Biochemist: The target is an XRE family transcriptional regulator from Enterobacterales: MLKSSEVKLAKIIADLAIFLEFTSEELLDPDAAVEAMEQVAAELQLLDDEERSNLANIFIDLSNEYEGDKSEYVRDLPESLGLI

The starting binder is a nanobody: EVQLQASGGGFVQPGGSLRLSCAASGATSSQAHMGWFRQAPGKEREFVSAIYVDNSGYHYYADSVKGRFTISRDNSKNTVYLQMNSLRAEDTATYYCAWLSRTRGGRSYSYWGQGTQVTVSS

Folding the sequences together gives this model.
């Protein structure tokens, strides 16, 4: 059973990831964005296999709350973050 | 494609106020920022302020204008405003409105208006 707090935290992560991926370089240094995403992925990869699978499934479900390129990006987050 | 029309520039005395407007037209389904940049003759373009074009309304200011300028957005019209208070001679520049987006894969796109002149002088 998924906890409400886990879904909320996953949504926060997805929204931050979207900000880092889709914000123009006029406003956000791309190197800083890459470094931030690498730190997020490194922390999430400390999860055990069951935890990573659960989080991956939450991202896939959350992708339906987004449209277009952002929905596809969120659907791909499990692979991009090294959860699968 | 996005087309931008900036207006509201003019001549004011130090300490005065102006309000700039930027109307965006064209279809866009991706989230982006609308922003203001400025350029004085012989100087590089510099960031002034930006606002995220979504329900969050997140916005940012350059340190040099914090507390004096306020950016806002009219969601129903894709129009962004920059309220400029306590103007100083250093604020004299051509102000450009921009629509700033980035596609997945790291390609950034920007669309720029023609600019509107702001002159602050005694």
């Amino acid at each position: 059973m998924l906890k409400s707090s886990e879904v909320k935290l996953a949504k926060i992560i997805a929204d931050l990831a979207i900000f880092l991926e889709f914000t123009s370089e006029e406003l956000l240094d791309p190197d800083a964005a890459v470094e931030a995403m690498e730190q997020v992925a490194a922390e999430l990869q400390l999860l055990d296999d069951e935890e990573r699978s659960n989080l991956a499934n939450i991202f896939i479900d959350l992708s339906n709350e987004y449209e277009g390129d952002k929905s596809e990006y969120v659907r791909d987050l499990p692979e991009s973050l090294g959860l699968i | 494609e996005v087309q931008l029309q900036a207006s509201g520039g003019g001549f004011v005395q130090p300490g005065g106020s102006l309000r700039l407007s930027c109307a965006a037209s064209g279809a866009t389904s991706s989230q982006a920022h609308m922003g203001w940049f400025r350029q004085a003759p012989g100087k590089e373009r510099e960031f002034v302020s930006a606002i995220y074009v979504d329900n969050s309304g997140y916005h940012y200011y350059a340190d040099s204008v914090k507390g004096r300028f306020t950016i806002s957005r009219d969601n129903s019209k894709n129009t962004v405003y920059l309220q400029m208070n306590s103007l100083r001679a250093e604020d004299t520049a051509t102000y450009y409105c921009a629509w700033l987006s980035r596609t997945r894969g790291g390609r950034s796109y920007s669309y720029w208006g023609q600019g509107t002149q702001v002159t602050v002088s005694s």

With each chain numbered sequentially, where do they meet?

Structural biologist: Mainly at the target's helical E21 and F22 and the acidic loop from T23 to L27, with K70, Y73 and D76 alongside. The binder uses CDR3, helped by CDR1, CDR2 and framework residues. All the structures and binding outcomes here are computed, and none is measured. Each mutant is built from and compared with the reference, the best design so far.

Biochemist: What does H33I do?

Structural biologist: H33, in CDR1, rests against the target's T23 and L27. The substitution is predicted to impair binding, so the starting design stays. No reliable pose emerges, but a branched aliphatic side chain may fit this spot less well than a flat, polar ring.

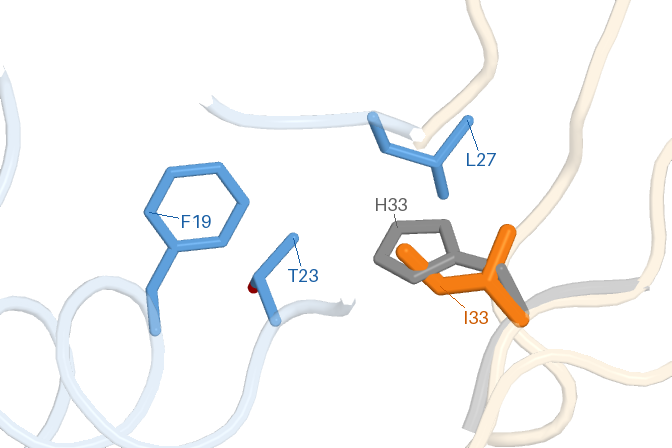
H33I overlaid on the reference pose, with the old side chain gray, the new one orange, and target F19, T23 and L27 blue. Only one of the repeated predictions is pictured each time, with dashes for its possible hydrogen bonds; the discussion ignores those that don't recur across predictions.

Biochemist: And R104E+G105P, in CDR3?

Structural biologist: R104 lies against the target's F22 and Y73 and forms a salt bridge with D76, while the G105 backbone hydrogen-bonds to target E21. This mutant ranks lower, and its placement is uncertain. Glutamate could repel D76 and proline could distort the loop, but their effects can't be separated.

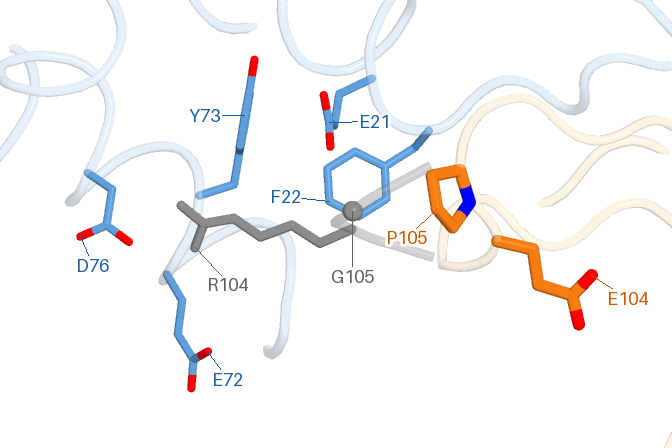
R104E+G105P overlaid on the reference pose, with target E21, F22, Y73 and D76.

Biochemist: What about S108D?

Structural biologist: S108, also in CDR3, touches target E25 and hydrogen-bonds to its backbone. Predicted affinity is higher with aspartate, making this the reference. D108 keeps the backbone bond and adds packing and a hydrogen bond to target S24, which probably outweighs the nearby negative charges of E25 and E26. Elsewhere, binder Q31 meets target I18, binder Y52 meets F19, and binder S101 bonds to the F22 backbone, while binder R102 loses its bond to the E21 backbone.

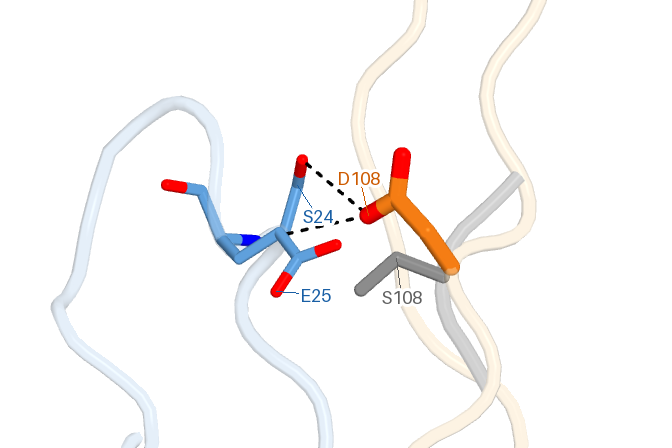
S108D with target S24 and E25.

Biochemist: How does L100F+S101G fare?

Structural biologist: In CDR3, L100 contacts the target's E26 and L27, and S101 has that bond to F22. The pair is predicted to bind better and is carried forward. F100 covers S24 as well as E26 and L27, while G101 only grazes F22 and S24. The binder's F37, Y58 and Y60 gain contacts with E26, F19 and L27, respectively. Binder R45 loses its salt bridge to E26, and packing fades between binder H33 and F19 and between binder A50 and L27. The ring may cover the loop more fully, with glycine letting it settle, though neither substitution is tested alone.

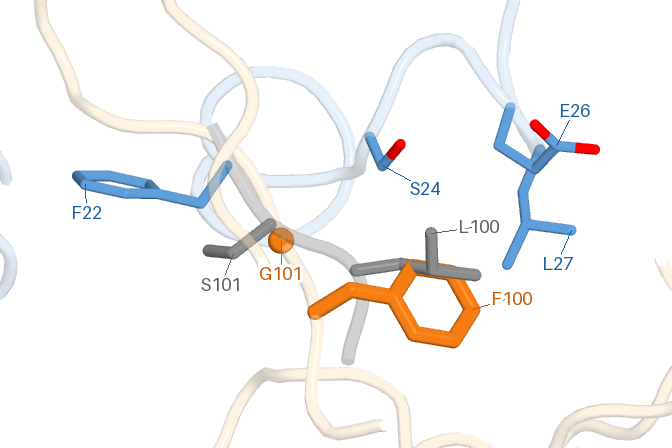
L100F+S101G with target F22, S24, E26 and L27.

Biochemist: What happens with D108N?

Structural biologist: D108 hydrogen-bonds to target S24 and the E25 backbone. The mutant ranks far lower, with no dependable pose. Asparagine is almost the same size, so the carboxylate itself seems to matter, perhaps as a stronger hydrogen-bond acceptor.

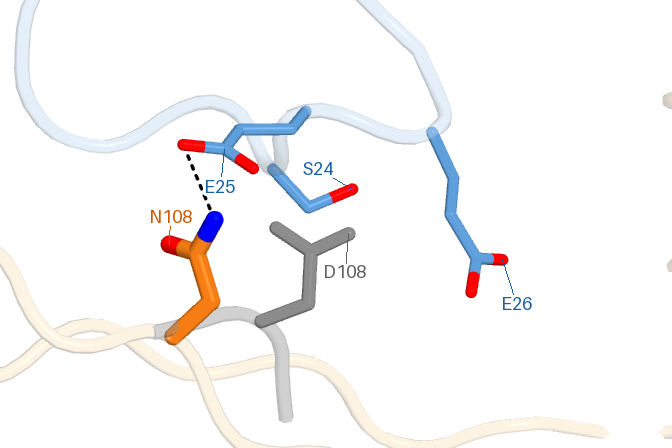
D108N with target S24, E25 and E26.

Biochemist: And R104M+D108Q?

Structural biologist: R104 pairs with target D76 beside F22 and Y73, and D108 holds S24 and E25. Predicted affinity is much lower, and the binder can't be placed reliably. Removing both charges plausibly weakens two polar anchors at once.

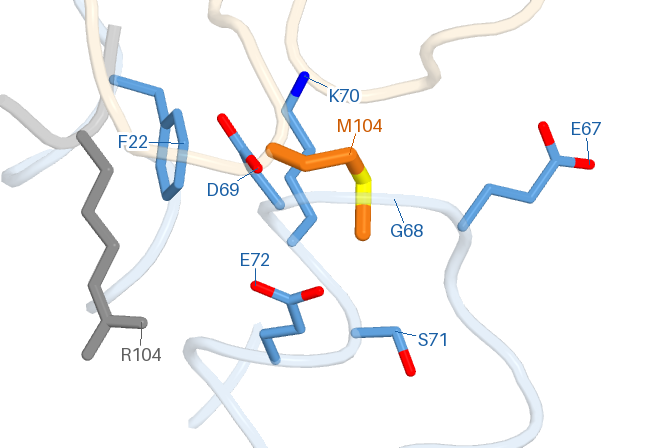
R104M overlaid on the reference pose, with target F22 and E67 through E72.

Biochemist: What does G101D do?

Structural biologist: G101 just brushes the target's F22 and S24. Aspartate is predicted to impair binding severely. There is no trustworthy pose, but a side chain here may crowd the interface or restrict a backbone shape that glycine allows.

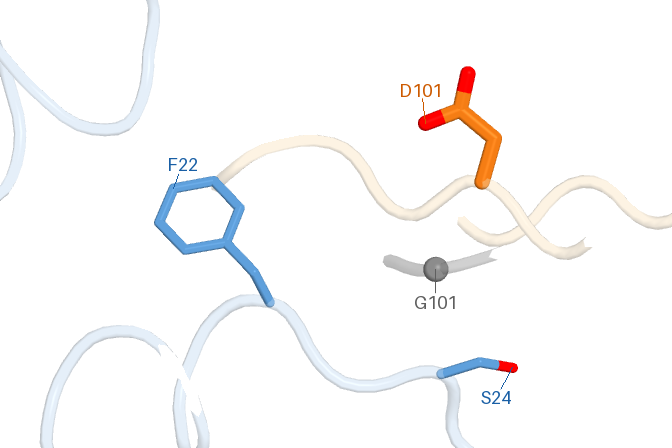
G101D with target F22 and S24.

Biochemist: How about Q31F+G105D?

Structural biologist: Q31, in CDR1, touches the target's I18 and K70, while G105 by now has no lasting contact. This mutant ranks higher and becomes the reference. F31 reaches D15 and Y66 as well as I18 and K70, D105 finds no steady partner, and binder Y58 leaves target F19. An aromatic ring against I18, Y66 and the lysine's aliphatic stem is a plausible explanation, but a contribution from D105 can't be excluded.

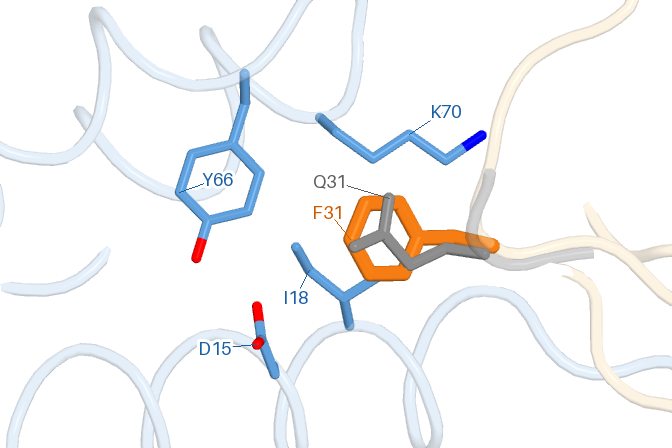
Q31F with target D15, I18, Y66 and K70.

Biochemist: And A50L+R102N?

Structural biologist: A50, in CDR2, scarcely reaches target L27. R102, in CDR3, lies along the target's F22, T23, E25 and P30, with a salt bridge to E25 and a backbone-to-backbone hydrogen bond to F22. The mutant is predicted to bind far worse, and its pose is unresolved. Asparagine lacks arginine's reach and charge, and leucine may be too bulky, so either could be responsible.

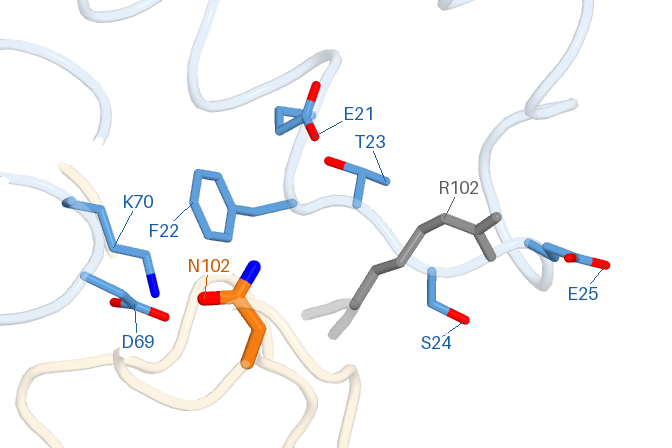
R102N overlaid on the reference pose, with target E21 through E25.

Biochemist: What about R104K+D108S?

Structural biologist: R104 now contacts the target's E21, F22, Y73 and D76, and D108 still bonds to S24 and E25. The pair ranks much lower, without a convincing pose. Lysine keeps the charge but lacks the flat guanidinium group. Since serine already ranks below aspartate at 108 in an earlier background, lysine's share of the loss is unclear.

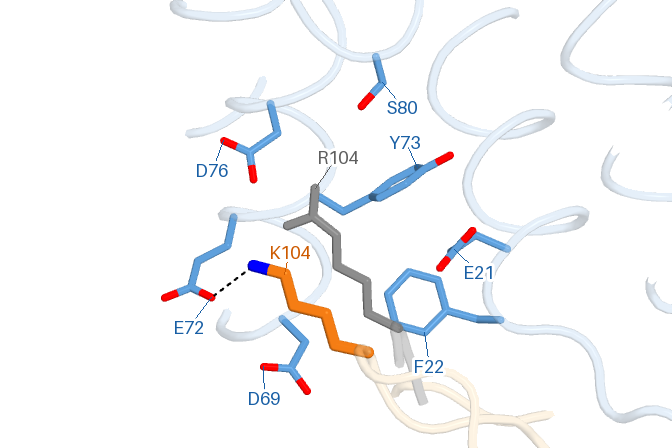
R104K with target E21, F22, Y73 and D76.

Biochemist: And D108Y?

Structural biologist: It replaces the same aspartate against target S24 and E25. Predicted affinity is far lower, and no clear placement emerges. As with asparagine, losing the carboxylate is a likely cause, and the large ring may add crowding.

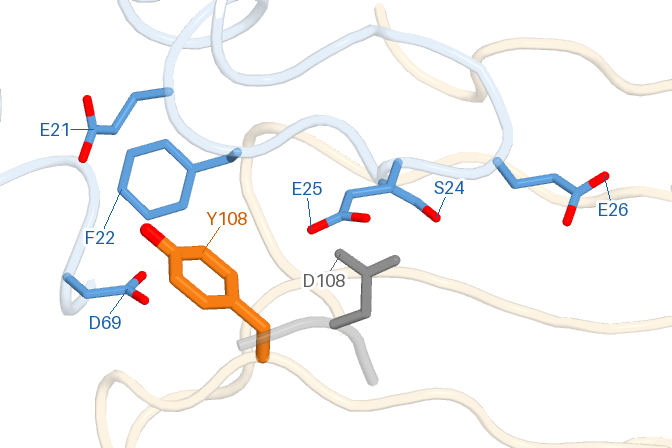
D108Y overlaid on the reference pose, with target S24, E25 and E26.

Biochemist: What comes of S29T+Y52F?

Structural biologist: S29, in CDR1, has no stable contact, and Y52, in CDR2, leans on target F19. The mutant is predicted to bind much worse. Yet T29 also has no steady partner and F52 still meets F19, so the contacts don't explain the drop.

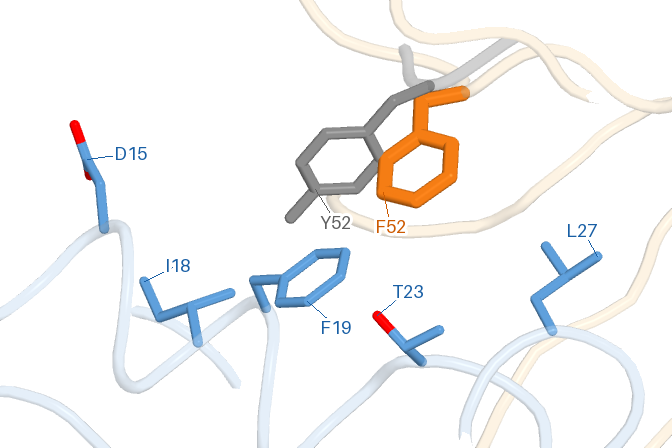
Y52F with target I18, F19 and T23.

Biochemist: How does H33N+R102K do?

Structural biologist: H33 sits against the target's T23 and L27, and R102 spans F22, T23, E25 and P30. These substitutions are predicted to impair binding greatly, leaving the pose uncertain. The missing histidine ring, lysine's shorter reach, or both could loosen the hold on the target loop.

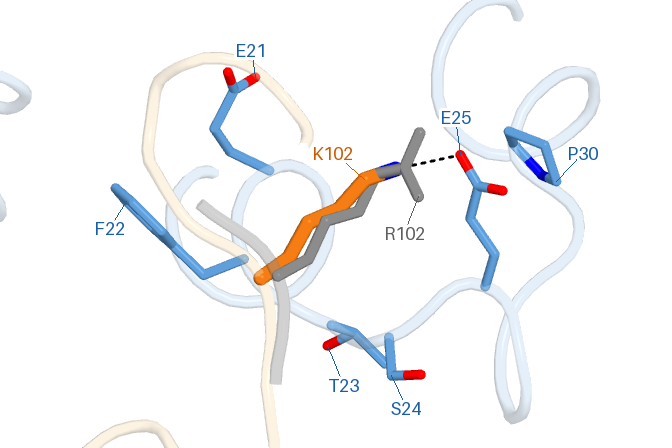
R102K with target F22, T23, E25 and P30.

Biochemist: And R102N+D108N?

Structural biologist: Both original residues engage target E25, R102 through a salt bridge and D108 through a bond to its backbone. The mutant ranks far lower and has no reliable pose. D108N alone carries a large predicted penalty, so this says little about position 102.

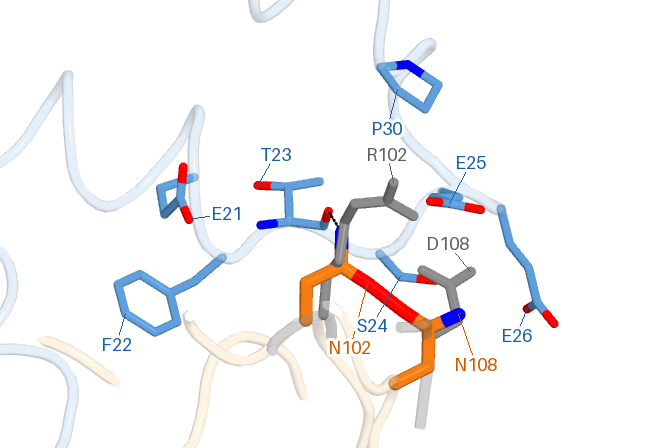
R102N+D108N with target F22, S24, E25 and P30.

Biochemist: What about F31L+D108K?

Structural biologist: F31 covers the target's D15, I18, Y66 and K70, and D108 sits at S24 and E25. Predicted affinity is much lower, with the geometry unsettled. Lysine might look suited to an acidic loop, but its ammonium group can't accept hydrogen bonds, which may matter more here. Leucine's effect isn't isolated.

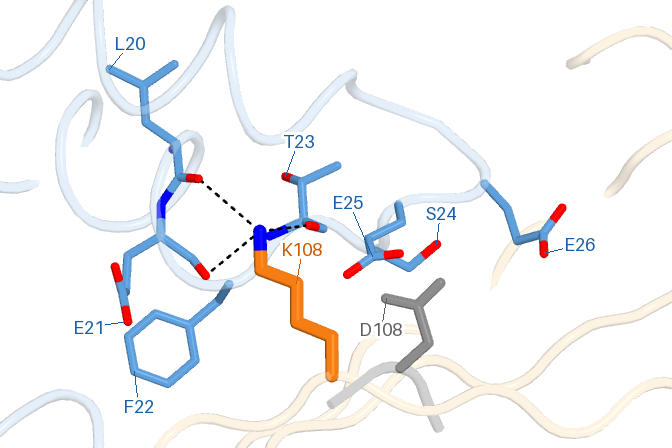
D108K with target S24, E25 and E26.

Biochemist: And F31P+A50V?

Structural biologist: F31 occupies that patch around target I18 and Y66, and A50 lightly touches L27. This pair is predicted to bind far worse. Without a credible pose, I can only infer that proline gives up aromatic packing or bends CDR1, or that valine crowds its neighbors.

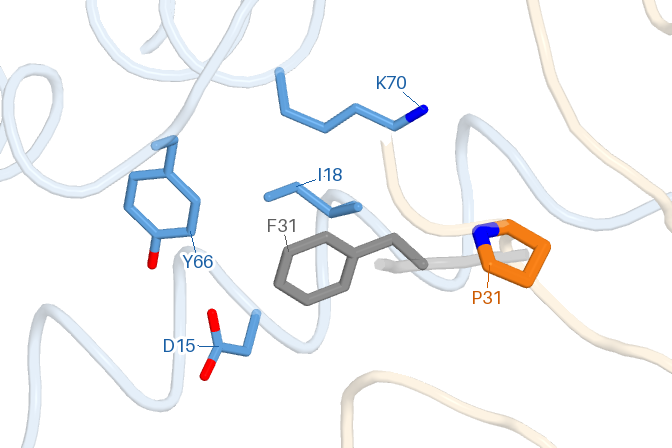
F31P overlaid on the reference pose, with target D15, I18, Y66 and K70.

Biochemist: What does G101Y do?

Structural biologist: The glycine makes only glancing contact with target F22 and S24. Tyrosine ranks far lower and yields no dependable pose. An acid and an aromatic both fare badly here, which suggests a need for space or backbone freedom.

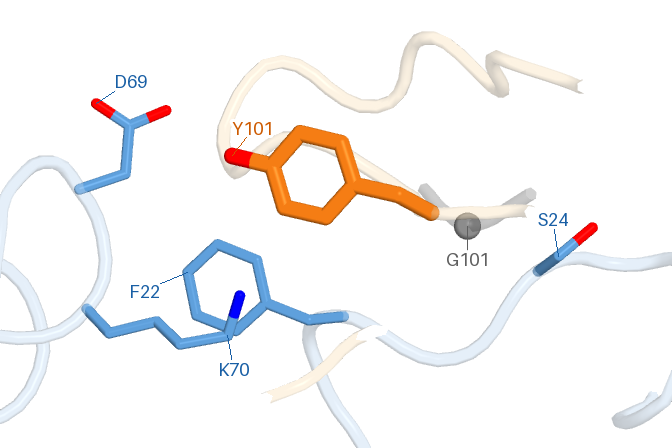
G101Y with target F22, S24, D69 and K70.

Biochemist: How about Y52F+R104P?

Structural biologist: Y52 touches target F19, and R104 bridges to D76 while lying against E21, F22 and Y73. The pair is predicted to impair binding sharply, and its placement is unclear. Proline can't form that bridge and may kink CDR3, but Y52F also appears in another low-ranking mutant and could contribute.

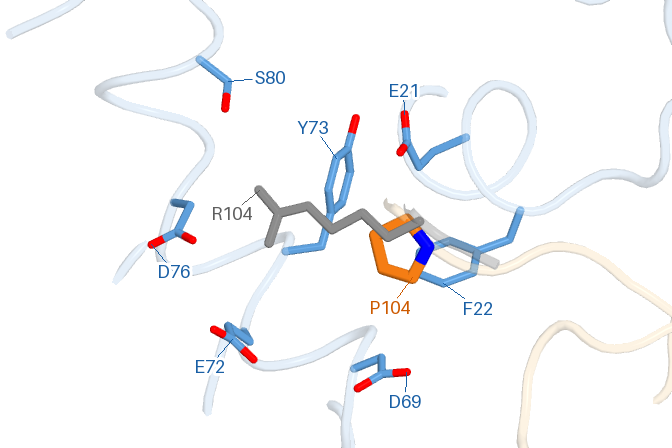
R104P with target E21, F22, Y73 and D76.

Biochemist: And A50I+R102K?

Structural biologist: A50 skims target L27, while R102 runs along F22, T23 and P30 and pairs with E25. Predicted affinity is far lower, again without a settled pose. Positive charge alone may not suffice at 102, or isoleucine may not fit at 50.

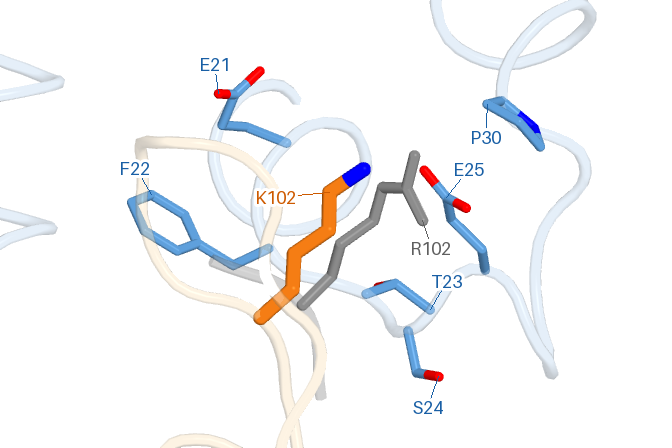
R102K with target F22, T23, E25 and P30.

Biochemist: Which design comes out best overall?

Structural biologist: The one carrying Q31F+L100F+S101G+G105D+S108D. It ranks far higher than the start, and its interface is predicted with confidence: EVQLQASGGGFVQPGGSLRLSCAASGATSSFAHMGWFRQAPGKEREFVSAIYVDNSGYHYYADSVKGRFTISRDNSKNTVYLQMNSLRAEDTATYYCAWFGRTRDGRDYSYWGQGTQVTVSS

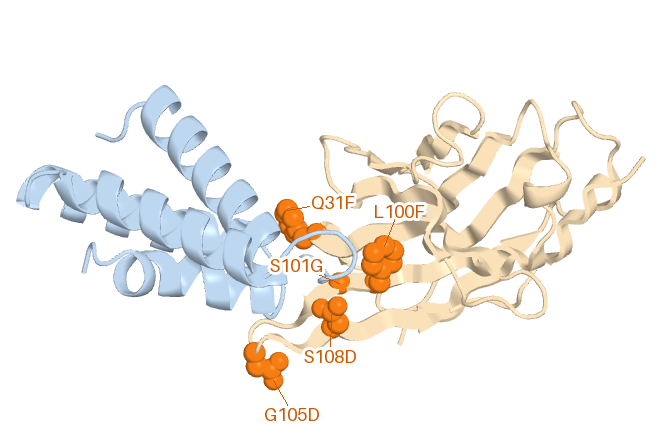
The whole final complex, with the target pale blue, the binder pale orange, and side chains that differ from the start as orange spheres.

Biochemist: So what does this target want from a binder?

Structural biologist: The predictions favor aromatic packing around a few specific polar anchors. Aspartate at binder position 108, bonding to target S24 and the E25 backbone, and glycine at 101 have the clearest support, from single substitutions. Arginines at 102 and 104 supply both packing and salt bridges, to target E25 and D76, though they are only ever changed in pairs.

Among the binder's rings, F31 covers the target's I18 and Y66 patch, F100 covers S24, E26 and L27, and Y52 meets F19. H33, F37, F47 and Y60 line the target loop at T23, E26 and L27.

The predictions disfavor replacing D108, even with an amide, putting acidic or bulky side chains at 101, and exchanging H33 for isoleucine. With less certainty, they also argue against enlarging A50, removing the Y52 hydroxyl, replacing either arginine, or introducing proline at 31, 104 or 105.